The target is an anaerobic benzoate catabolism transcriptional regulator from Posidoniimonas corsicana, possibly just one domain of that protein. The site was a mostly helical surface, rich in leucine and other nonpolar residues, with arginines along one side. The starting design, a 91-residue minibinder, met it with its second and third helices.

Target sequence: MMTTFDHQAFDARLGEQLRLARKKRGITKSGLAAGLQLPLTARQLEQIERGDASLSAVHLVQIVQRLDLPLALLLGRVLLDARLDESELAEAWQRLDGPARSRLRRLVCHVADGDAIESA

Starting binder sequence: MSSKEKLKEAKERAKEVIKEAKEELKAAKKSGTFSFKALIDLYIELYEAEKRLQIEFIKAGASAGEIDKAVEENKQSFKEIDELAEEILLS

This is the structural model for those sequences.
Amino acid sequence: MMTTFDHQAFDARLGEQLRLARKKRGITKSGLAAGLQLPLTARQLEQIERGDASLSAVHLVQIVQRLDLPLALLLGRVLLDARLDESELAEAWQRLDGPARSRLRRLVCHVADGDAIESA
Amino acid sequence: MSSKEKLKEAKERAKEVIKEAKEELKAAKKSGTFSFKALIDLYIELYEAEKRLQIEFIKAGASAGEIDKAVEENKQSFKEIDELAEEILLS
Repeated sequence: MMTTFDHQAFDARLGEQLRLARKKRGITKSGLAAGLQLPLTARQLEQIERGDASLSAVHLVQIVQRLDLPLALLLGRVLLDARLDESELAEAWQRLDGPARSRLRRLVCHVADGDAIESA
Repeated sequence: MSSKEKLKEAKERAKEVIKEAKEELKAAKKSGTFSFKALIDLYIELYEAEKRLQIEFIKAGASAGEIDKAVEENKQSFKEIDELAEEILLS
């Protein structure tokens, strides 16, 4: 029965989503860290991506702006416990094909870079 | 209540939550007081309304076109919310 905000789980999920978004765009840790208006070291960014350090609000905004990553997309992926809601709606989701599932996920997570639907 | 009526209700609720989120963020910008926790709670409420809408689209068997229209409307609404949130976080 967990009713309070779990900062450690949040930091871990946030870091992972930032790492995935950065890698998808072909940007190195050192390139992103040094390119911020308030620079980080590559080590500091690595610690953030692993969830071993918390990200300040200023750095969060600078990173999402530099990555051209909508804040709502990032937070949607971090805050929804499952990246996919299929487990909560397993019966209904089982009746949908892959494109239909991708379309519905975009409703909640908006545009996802490089997801299956984008290349259509 | 029919699945089509439930879908309509979910669409109206999602629009209401978006409107309230924008109003809350504008008020917070004016007052200068808004915590990161409050921002997270605001986004959670947005996502819960959108998750309900997702469920009702499935139950109603909504067409790809209906869903794509809602996705595009959401994209614009959340872009506005993101801009307000980013201004607050940088202030």

Every structure and binding effect described here was a computational prediction, not a measurement. At each step a script changed the binder, and the variant was compared with the parent sequence, meaning the best design up to that point.

## Step 1: Lys59→Leu

What Lys59→Leu did to predicted binding was weaken it greatly. Lys59, in the binder's second helix, had made no steady contact with the target, yet with leucine there the binder could not be placed reliably. The contacts did not explain this, and the change was dropped.

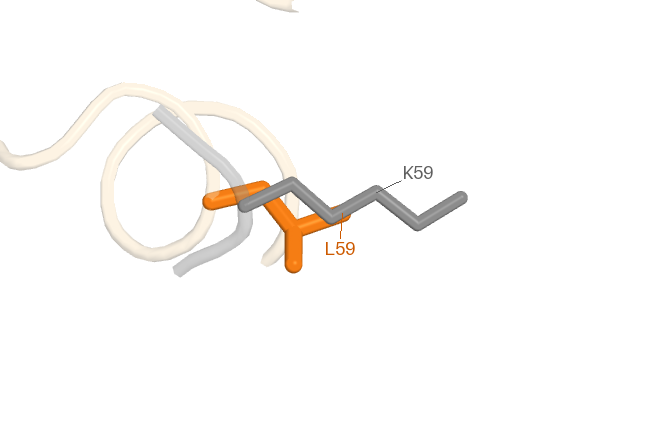
Lys59→Leu laid onto the parent's pose, with the old side chain gray, the new one orange, and no target residue (blue in these close-ups) near enough to draw. Throughout, dashed lines are the polar contacts of just the one model drawn; the discussion ignores those that don't recur across predictions.

## Step 2: Ile44→Ser

The predicted effect of Ile44→Ser on affinity was beneficial. In the second helix, isoleucine had rested against target Leu79, which serine only grazed, while binder Phe36 gained contact with target Ala57. The smaller side chain may have let the helix settle better. This variant became the parent sequence.

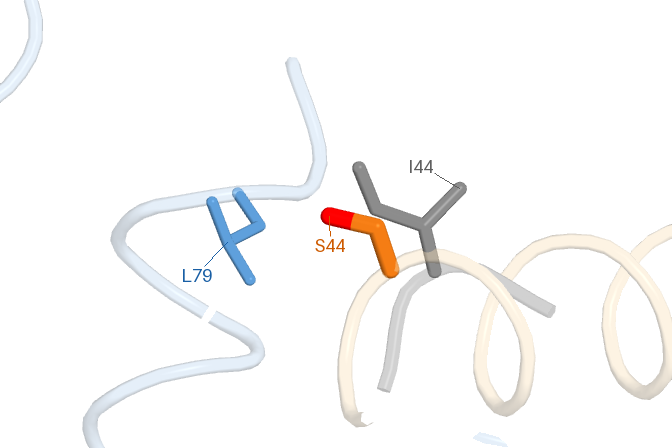
Ile44→Ser beside target Leu79.

## Step 3: Glu50→Lys, Arg52→Tyr, Phe57→Leu

For Glu50→Lys, Arg52→Tyr and Phe57→Leu together, the computed binding verdict was strongly unfavorable. No dependable complex emerged. All three positions lay in the second helix, where Glu50 had brushed target Leu107 and Val108, Arg52 had formed a salt bridge with target Glu88, and Phe57 had covered target Leu104 and Leu107. Charge reversal, loss of an ion pair or reduced nonpolar cover could each have contributed. None of the changes was kept.

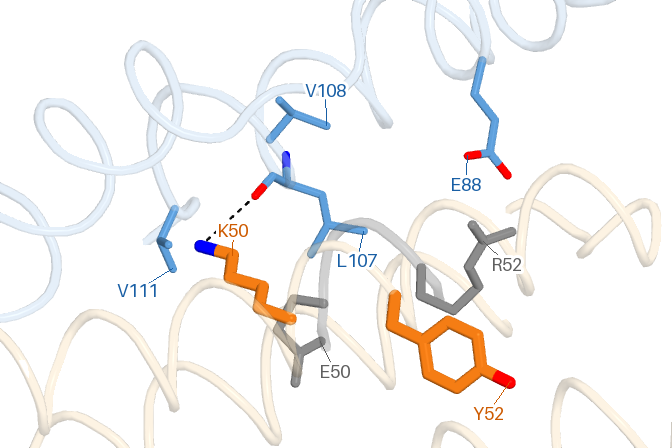
Glu50→Lys and Arg52→Tyr with target Glu88, Leu107, Val108 and Val111.

## Step 4: Ile40→Tyr

The expected effect of Ile40→Tyr was weaker binding. Tyrosine reached the same target residues as isoleucine had: Phe5, Phe10 and Leu79. Further along the second helix, however, binder Tyr47 lost its contact with target Leu75 and its hydrogen bond to the Gly76 backbone. It picked up target Val108, and binder Lys75 met target His110. The bulkier ring may have pushed the helix out of its seat, and isoleucine stayed.

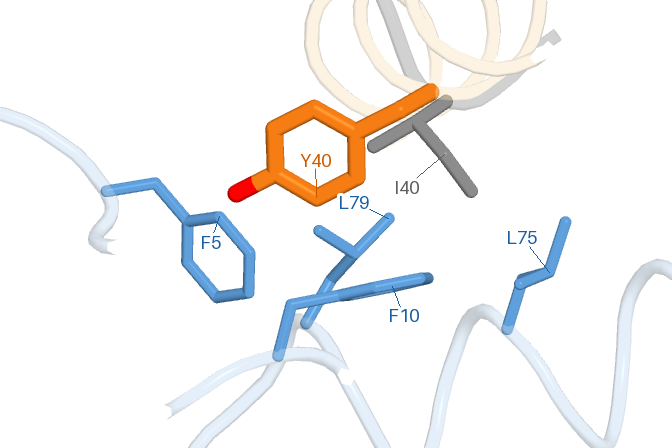
Ile40→Tyr among target Phe5, Phe10, Leu75 and Leu79.

## Step 5: Ile55→Ser

In summary, Ile55→Ser was a predicted improvement. Serine kept this second-helix position in contact with target Leu89, and binder Ile58 now reached that leucine too. The gain came even though binder Arg52 and Lys59 lost their salt bridges to target Glu88, and binder Gln54 lost contact with target Trp93. A small side chain perhaps allowed a closer fit around Leu89. The variant became the parent sequence.

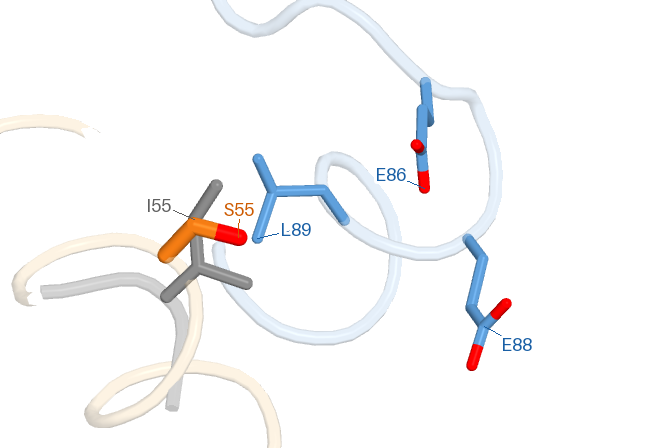
Ile55→Ser near target Glu86, Glu88 and Leu89.

## Step 6: Phe36→Leu, Tyr47→Asp, Phe78→Leu

Introduced into the parent sequence, Phe36→Leu, Tyr47→Asp and Phe78→Leu produced a large loss in modelled binding. The binder's position became uncertain. In the second helix, Phe36 had touched target Phe10, Ala57 and Leu60, while Tyr47 had lain across target Leu75, Gly76, Leu79 and Leu80 and hydrogen-bonded to the backbone of Ala72 and Gly76. Phe78, in the third helix, had met target Ala72 and Cys109. Burying aspartate's charge among leucines was a plausible cost, though this step did not isolate it. The set was discarded.

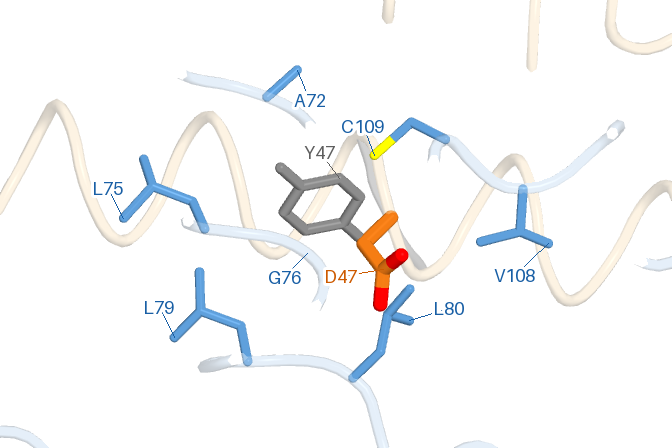
Tyr47→Asp laid onto the parent's pose, with target Ala72, Leu75, Gly76, Leu79, Leu80, Val108 and Cys109.

## Step 7: Glu50→Ala

What Glu50→Ala did to computed binding was leave it about as it was. Glutamate had only skimmed target Leu107 and Val108, whereas alanine sat against Val108. Neighboring binder Lys51 traded a hydrogen bond to the target's Arg83 backbone for contact with Leu80 and Val108. Binder Phe57 and Phe78 drew away from target Leu104 and Cys109, respectively. Gains and losses apparently balanced, and the parent sequence stood.

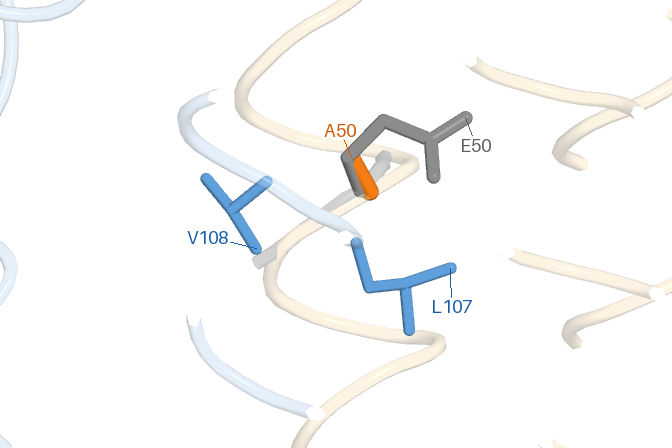
Glu50→Ala next to target Leu107 and Val108.

## Step 8: Leu90→Asn

The modelled effect of Leu90→Asn on affinity was detrimental. At the end of the third helix, leucine had leaned on target Val61, and asparagine gave that up for a hydrogen bond to target Gln65. A polar bond that competes with water probably could not repay the lost hydrophobic contact. Leucine was retained.

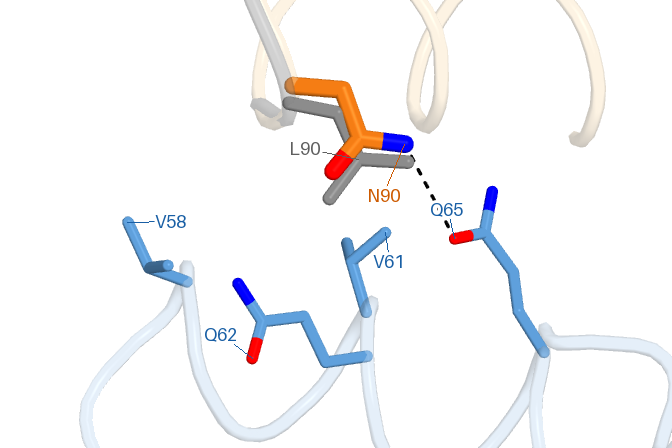
Leu90→Asn with target Val58, Val61, Gln62 and Gln65.

## Step 9: Ala70→Trp

For Ala70→Trp, the predicted binding verdict was heavily unfavorable. Alanine, in the third helix, had scarcely reached target Leu107, and tryptophan pressed against it. Binder Tyr47, Ala64 and Ile67 gained contact with target Val108, Pro99 and Ala100, respectively. However, binder Phe36 left target Ala57, and binder Lys51 lost its hydrogen bonds to the backbone of target Asp81 and Arg83. Such distant shifts suggested that the large ring had tilted the binder. The change was rejected.

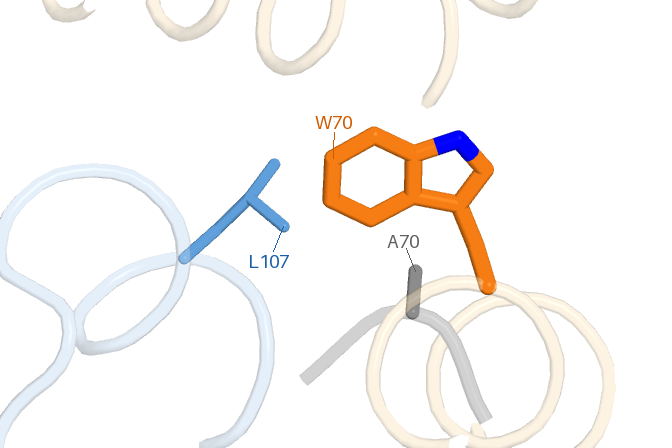
Ala70→Trp beside target Leu107.

## Step 10: Ile67→Val

The likely effect of Ile67→Val, as computed, was much weaker binding. Isoleucine had extended from the third helix to target Arg103 and Leu104, and with valine no trustworthy binding arrangement was found. Valine is only one carbon smaller, so the fit here may have depended on isoleucine's full reach. The parent sequence was kept.

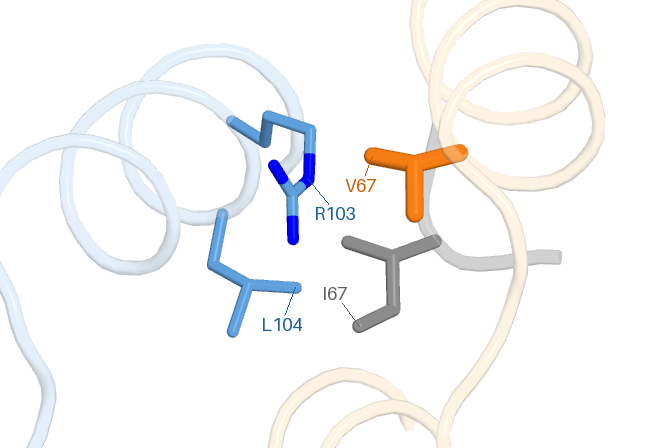
Ile67→Val with target Arg103 and Leu104.

## Step 11: Ser55→Gln, Val71→Tyr, Asp82→Gln

Taken together, Ser55→Gln, Val71→Tyr and Asp82→Gln amounted to a major predicted setback. How the variant would sit on the target was unresolved. Ser55 had touched target Leu89, and in the third helix Val71 had fitted against target Arg106 and Leu107, while Asp82 had hydrogen-bonded to the backbone of target Leu71 and Ala72. Every replacement was larger, so crowding was possible, as was loss of the aspartate's bonding geometry. No single cause could be assigned, and all were dropped.

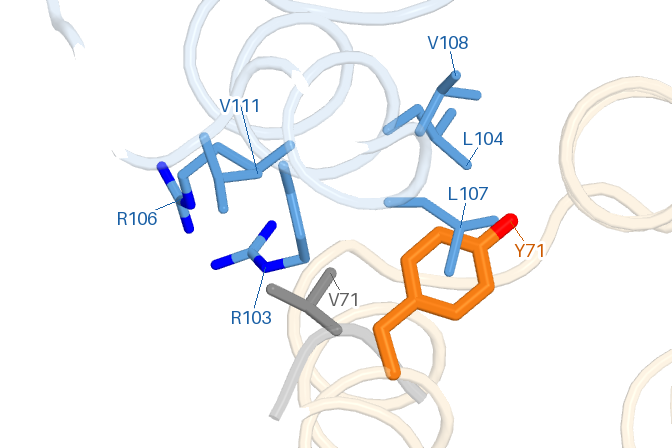
Val71→Tyr laid onto the parent's pose, with target Arg103, Leu104, Arg106, Leu107, Val108 and Val111.

## Step 12: Phe78→Val

Placed in the parent sequence, Phe78→Val produced a steep loss in predicted binding. The phenylalanine ring had spanned target Ala72 and Cys109, and the valine variant had no well-defined place on the target. Valine may have been too short for that gap, and its early branching also suits a helix poorly. Phenylalanine remained.

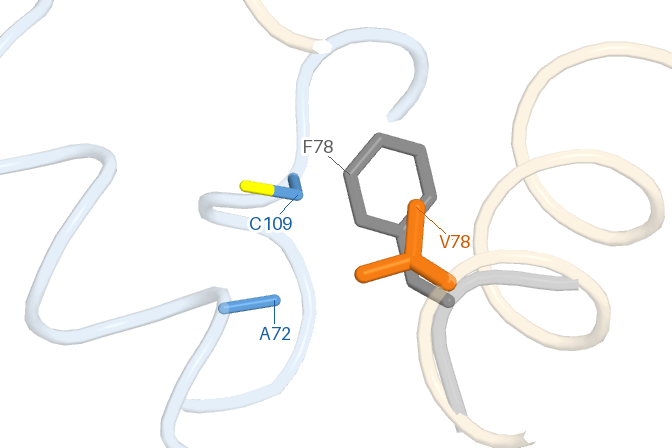
Phe78→Val laid onto the parent's pose, near target Ala72 and Cys109.

## Step 13: Phe36→Leu, Tyr47→Phe, Lys75→Glu

What Phe36→Leu, Tyr47→Phe and Lys75→Glu did to modelled binding was strengthen it. Leu36 kept target Ala57 but let go of Phe10 and Leu60. Phe47 lacked tyrosine's backbone hydrogen bonds, yet still covered target Leu75, Gly76, Leu79 and Leu80 and added His110. In the third helix, where Lys75 had had no steady partner, glutamate formed a salt bridge with target Arg106.

Binder Ala64, Ile67 and Val71 also gained target Pro99, Ala100 and Arg103, respectively, while binder Ile58, Phe78 and Glu86 lost target Leu104, Cys109 and Gln65. An acid facing arginine and a nonpolar ring among leucines both made chemical sense, but the credit could not be divided. All three changes passed into the new parent sequence.

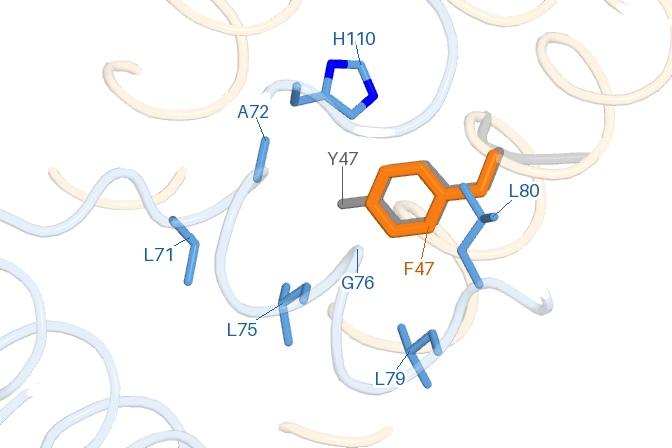
Tyr47→Phe among target Leu71, Ala72, Leu75, Gly76, Leu79, Leu80 and His110.

## Step 14: Leu39→Phe, Ala62→Phe, Glu86→Asp

The expected effect of Leu39→Phe, Ala62→Phe and Glu86→Asp on affinity was severely detrimental. No credible docked structure resulted. Leu39, in the second helix, had contacted target Leu75. Ala62, in the following loop, had lightly touched target Leu96 and Ala100, and Glu86, in the third helix, had lain against target Val61. The new rings might have crowded the interface, or aspartate might have fallen short. The changes were not tested separately or carried forward.

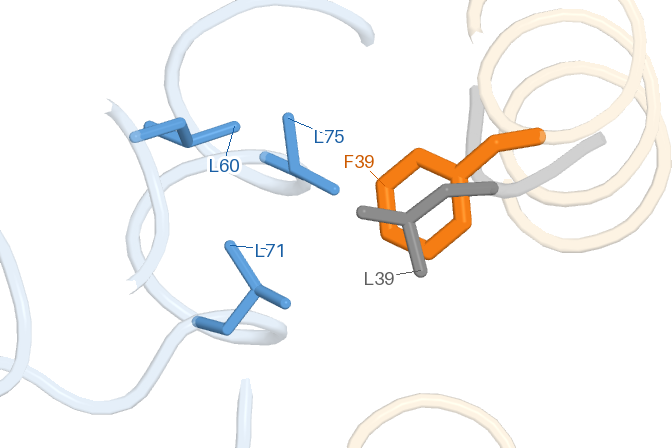
Leu39→Phe with target Leu60, Leu71 and Leu75.

## Step 15: Ile40→Val, Ala64→Leu, Phe78→Leu

For Ile40→Val, Ala64→Leu and Phe78→Leu, the modelled binding verdict was neutral. Val40 kept target Phe5, Phe10 and Leu79, and Leu78 kept target Ala72 and His110. Leu64, early in the third helix, added target Arg103 to alanine's contact with Pro99, while binder Phe57 lost target Leu107. Leucine, longer than valine, thus seemed acceptable at position 78, at least in this combination. The parent sequence was unchanged.

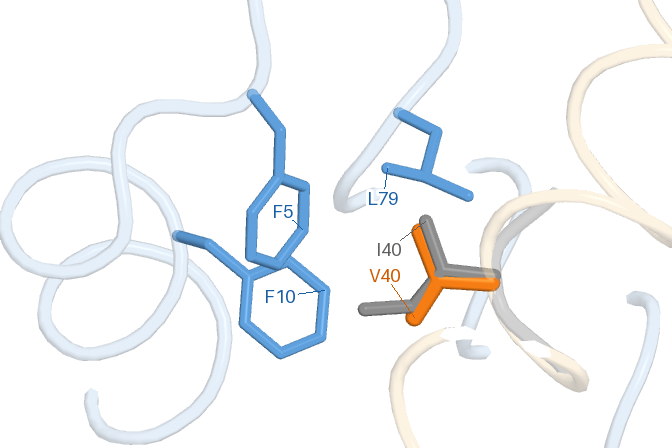
Ile40→Val with target Phe5, Phe10 and Leu79.

## Step 16: Lys15→Arg, Ile18→Val, Ala64→Leu

With Lys15→Arg, Ile18→Val and Ala64→Leu, binding was predicted to be neither stronger nor weaker. Positions 15 and 18, in the first helix, had no lasting target contact before or after. Leu64 reached beyond target Pro99 to Ala100 and Arg103, but binder Ile67 and Val71 lost those same partners, and binder Phe47 lost target His110. Contact seemed to have been redistributed, and the changes were not adopted.

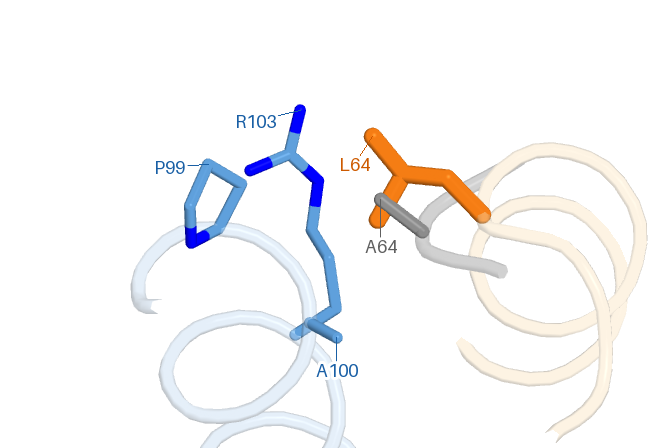
Ala64→Leu with target Pro99, Ala100 and Arg103.

## Step 17: Ala64→Leu

On its own, Ala64→Leu came out as a neutral change in predicted binding. Leucine held target Pro99 and added Arg103, while binder Ile67 again lost target Ala100. The position evidently had room for a larger side chain without profiting from it, so alanine stayed.

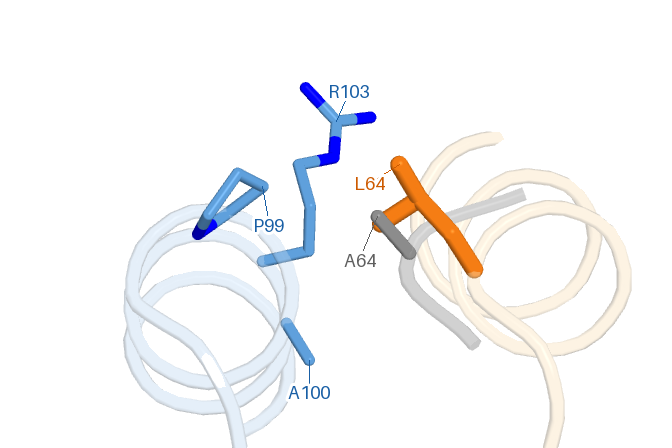
Ala64→Leu near target Pro99, Ala100 and Arg103.

## The resulting design

The best design was the variant from step 13, carrying Phe36→Leu, Ile44→Ser, Tyr47→Phe, Ile55→Ser and Lys75→Glu. It was predicted to bind far better than the starting design, and its interface was modelled with confidence.

Final binder sequence: MSSKEKLKEAKERAKEVIKEAKEELKAAKKSGTFSLKALIDLYSELFEAEKRLQSEFIKAGASAGEIDKAVEENEQSFKEIDELAEEILLS

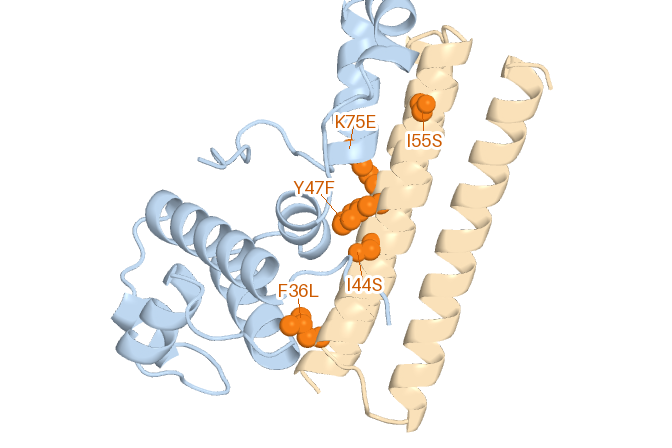
The whole final complex, with the target pale blue, the binder pale orange and side chains that differ from the start as orange spheres.

## What the predictions favored

Along the binder's second helix, the predictions favored a nonpolar face. This meant a moderate aliphatic side chain at position 40 against target Phe5, Phe10 and Leu79, and an aromatic ring at 47 over target Leu75 to Leu80. Phe57 and Ile58 continued that face toward target Leu104, Leu107 and Leu89. At positions 44 and 55, small serine was preferred to isoleucine.

On the third helix, they favored isoleucine at 67 against target Arg103 and Leu104, phenylalanine or possibly leucine at 78 against target Ala72 and His110, and leucine at 90 against target Val61. Acidic residues supplied polar anchors in the best design: Asp68 and Glu75 paired with target Arg103 and Arg106, and Asp82 bonded to the backbone of target Leu71 and Ala72. None of these acids was tested alone.

The changes to avoid, by these predictions, were tyrosine at 40, tryptophan at 70, valine at 67 or 78, asparagine at 90 and, for unclear reasons, leucine at 59. Aspartate at 47 was suspect, though it appeared only alongside other changes. Overall, this target favored side chains sized to their space and matched to its nonpolar patches and arginines, and added bulk alone brought no predicted gain.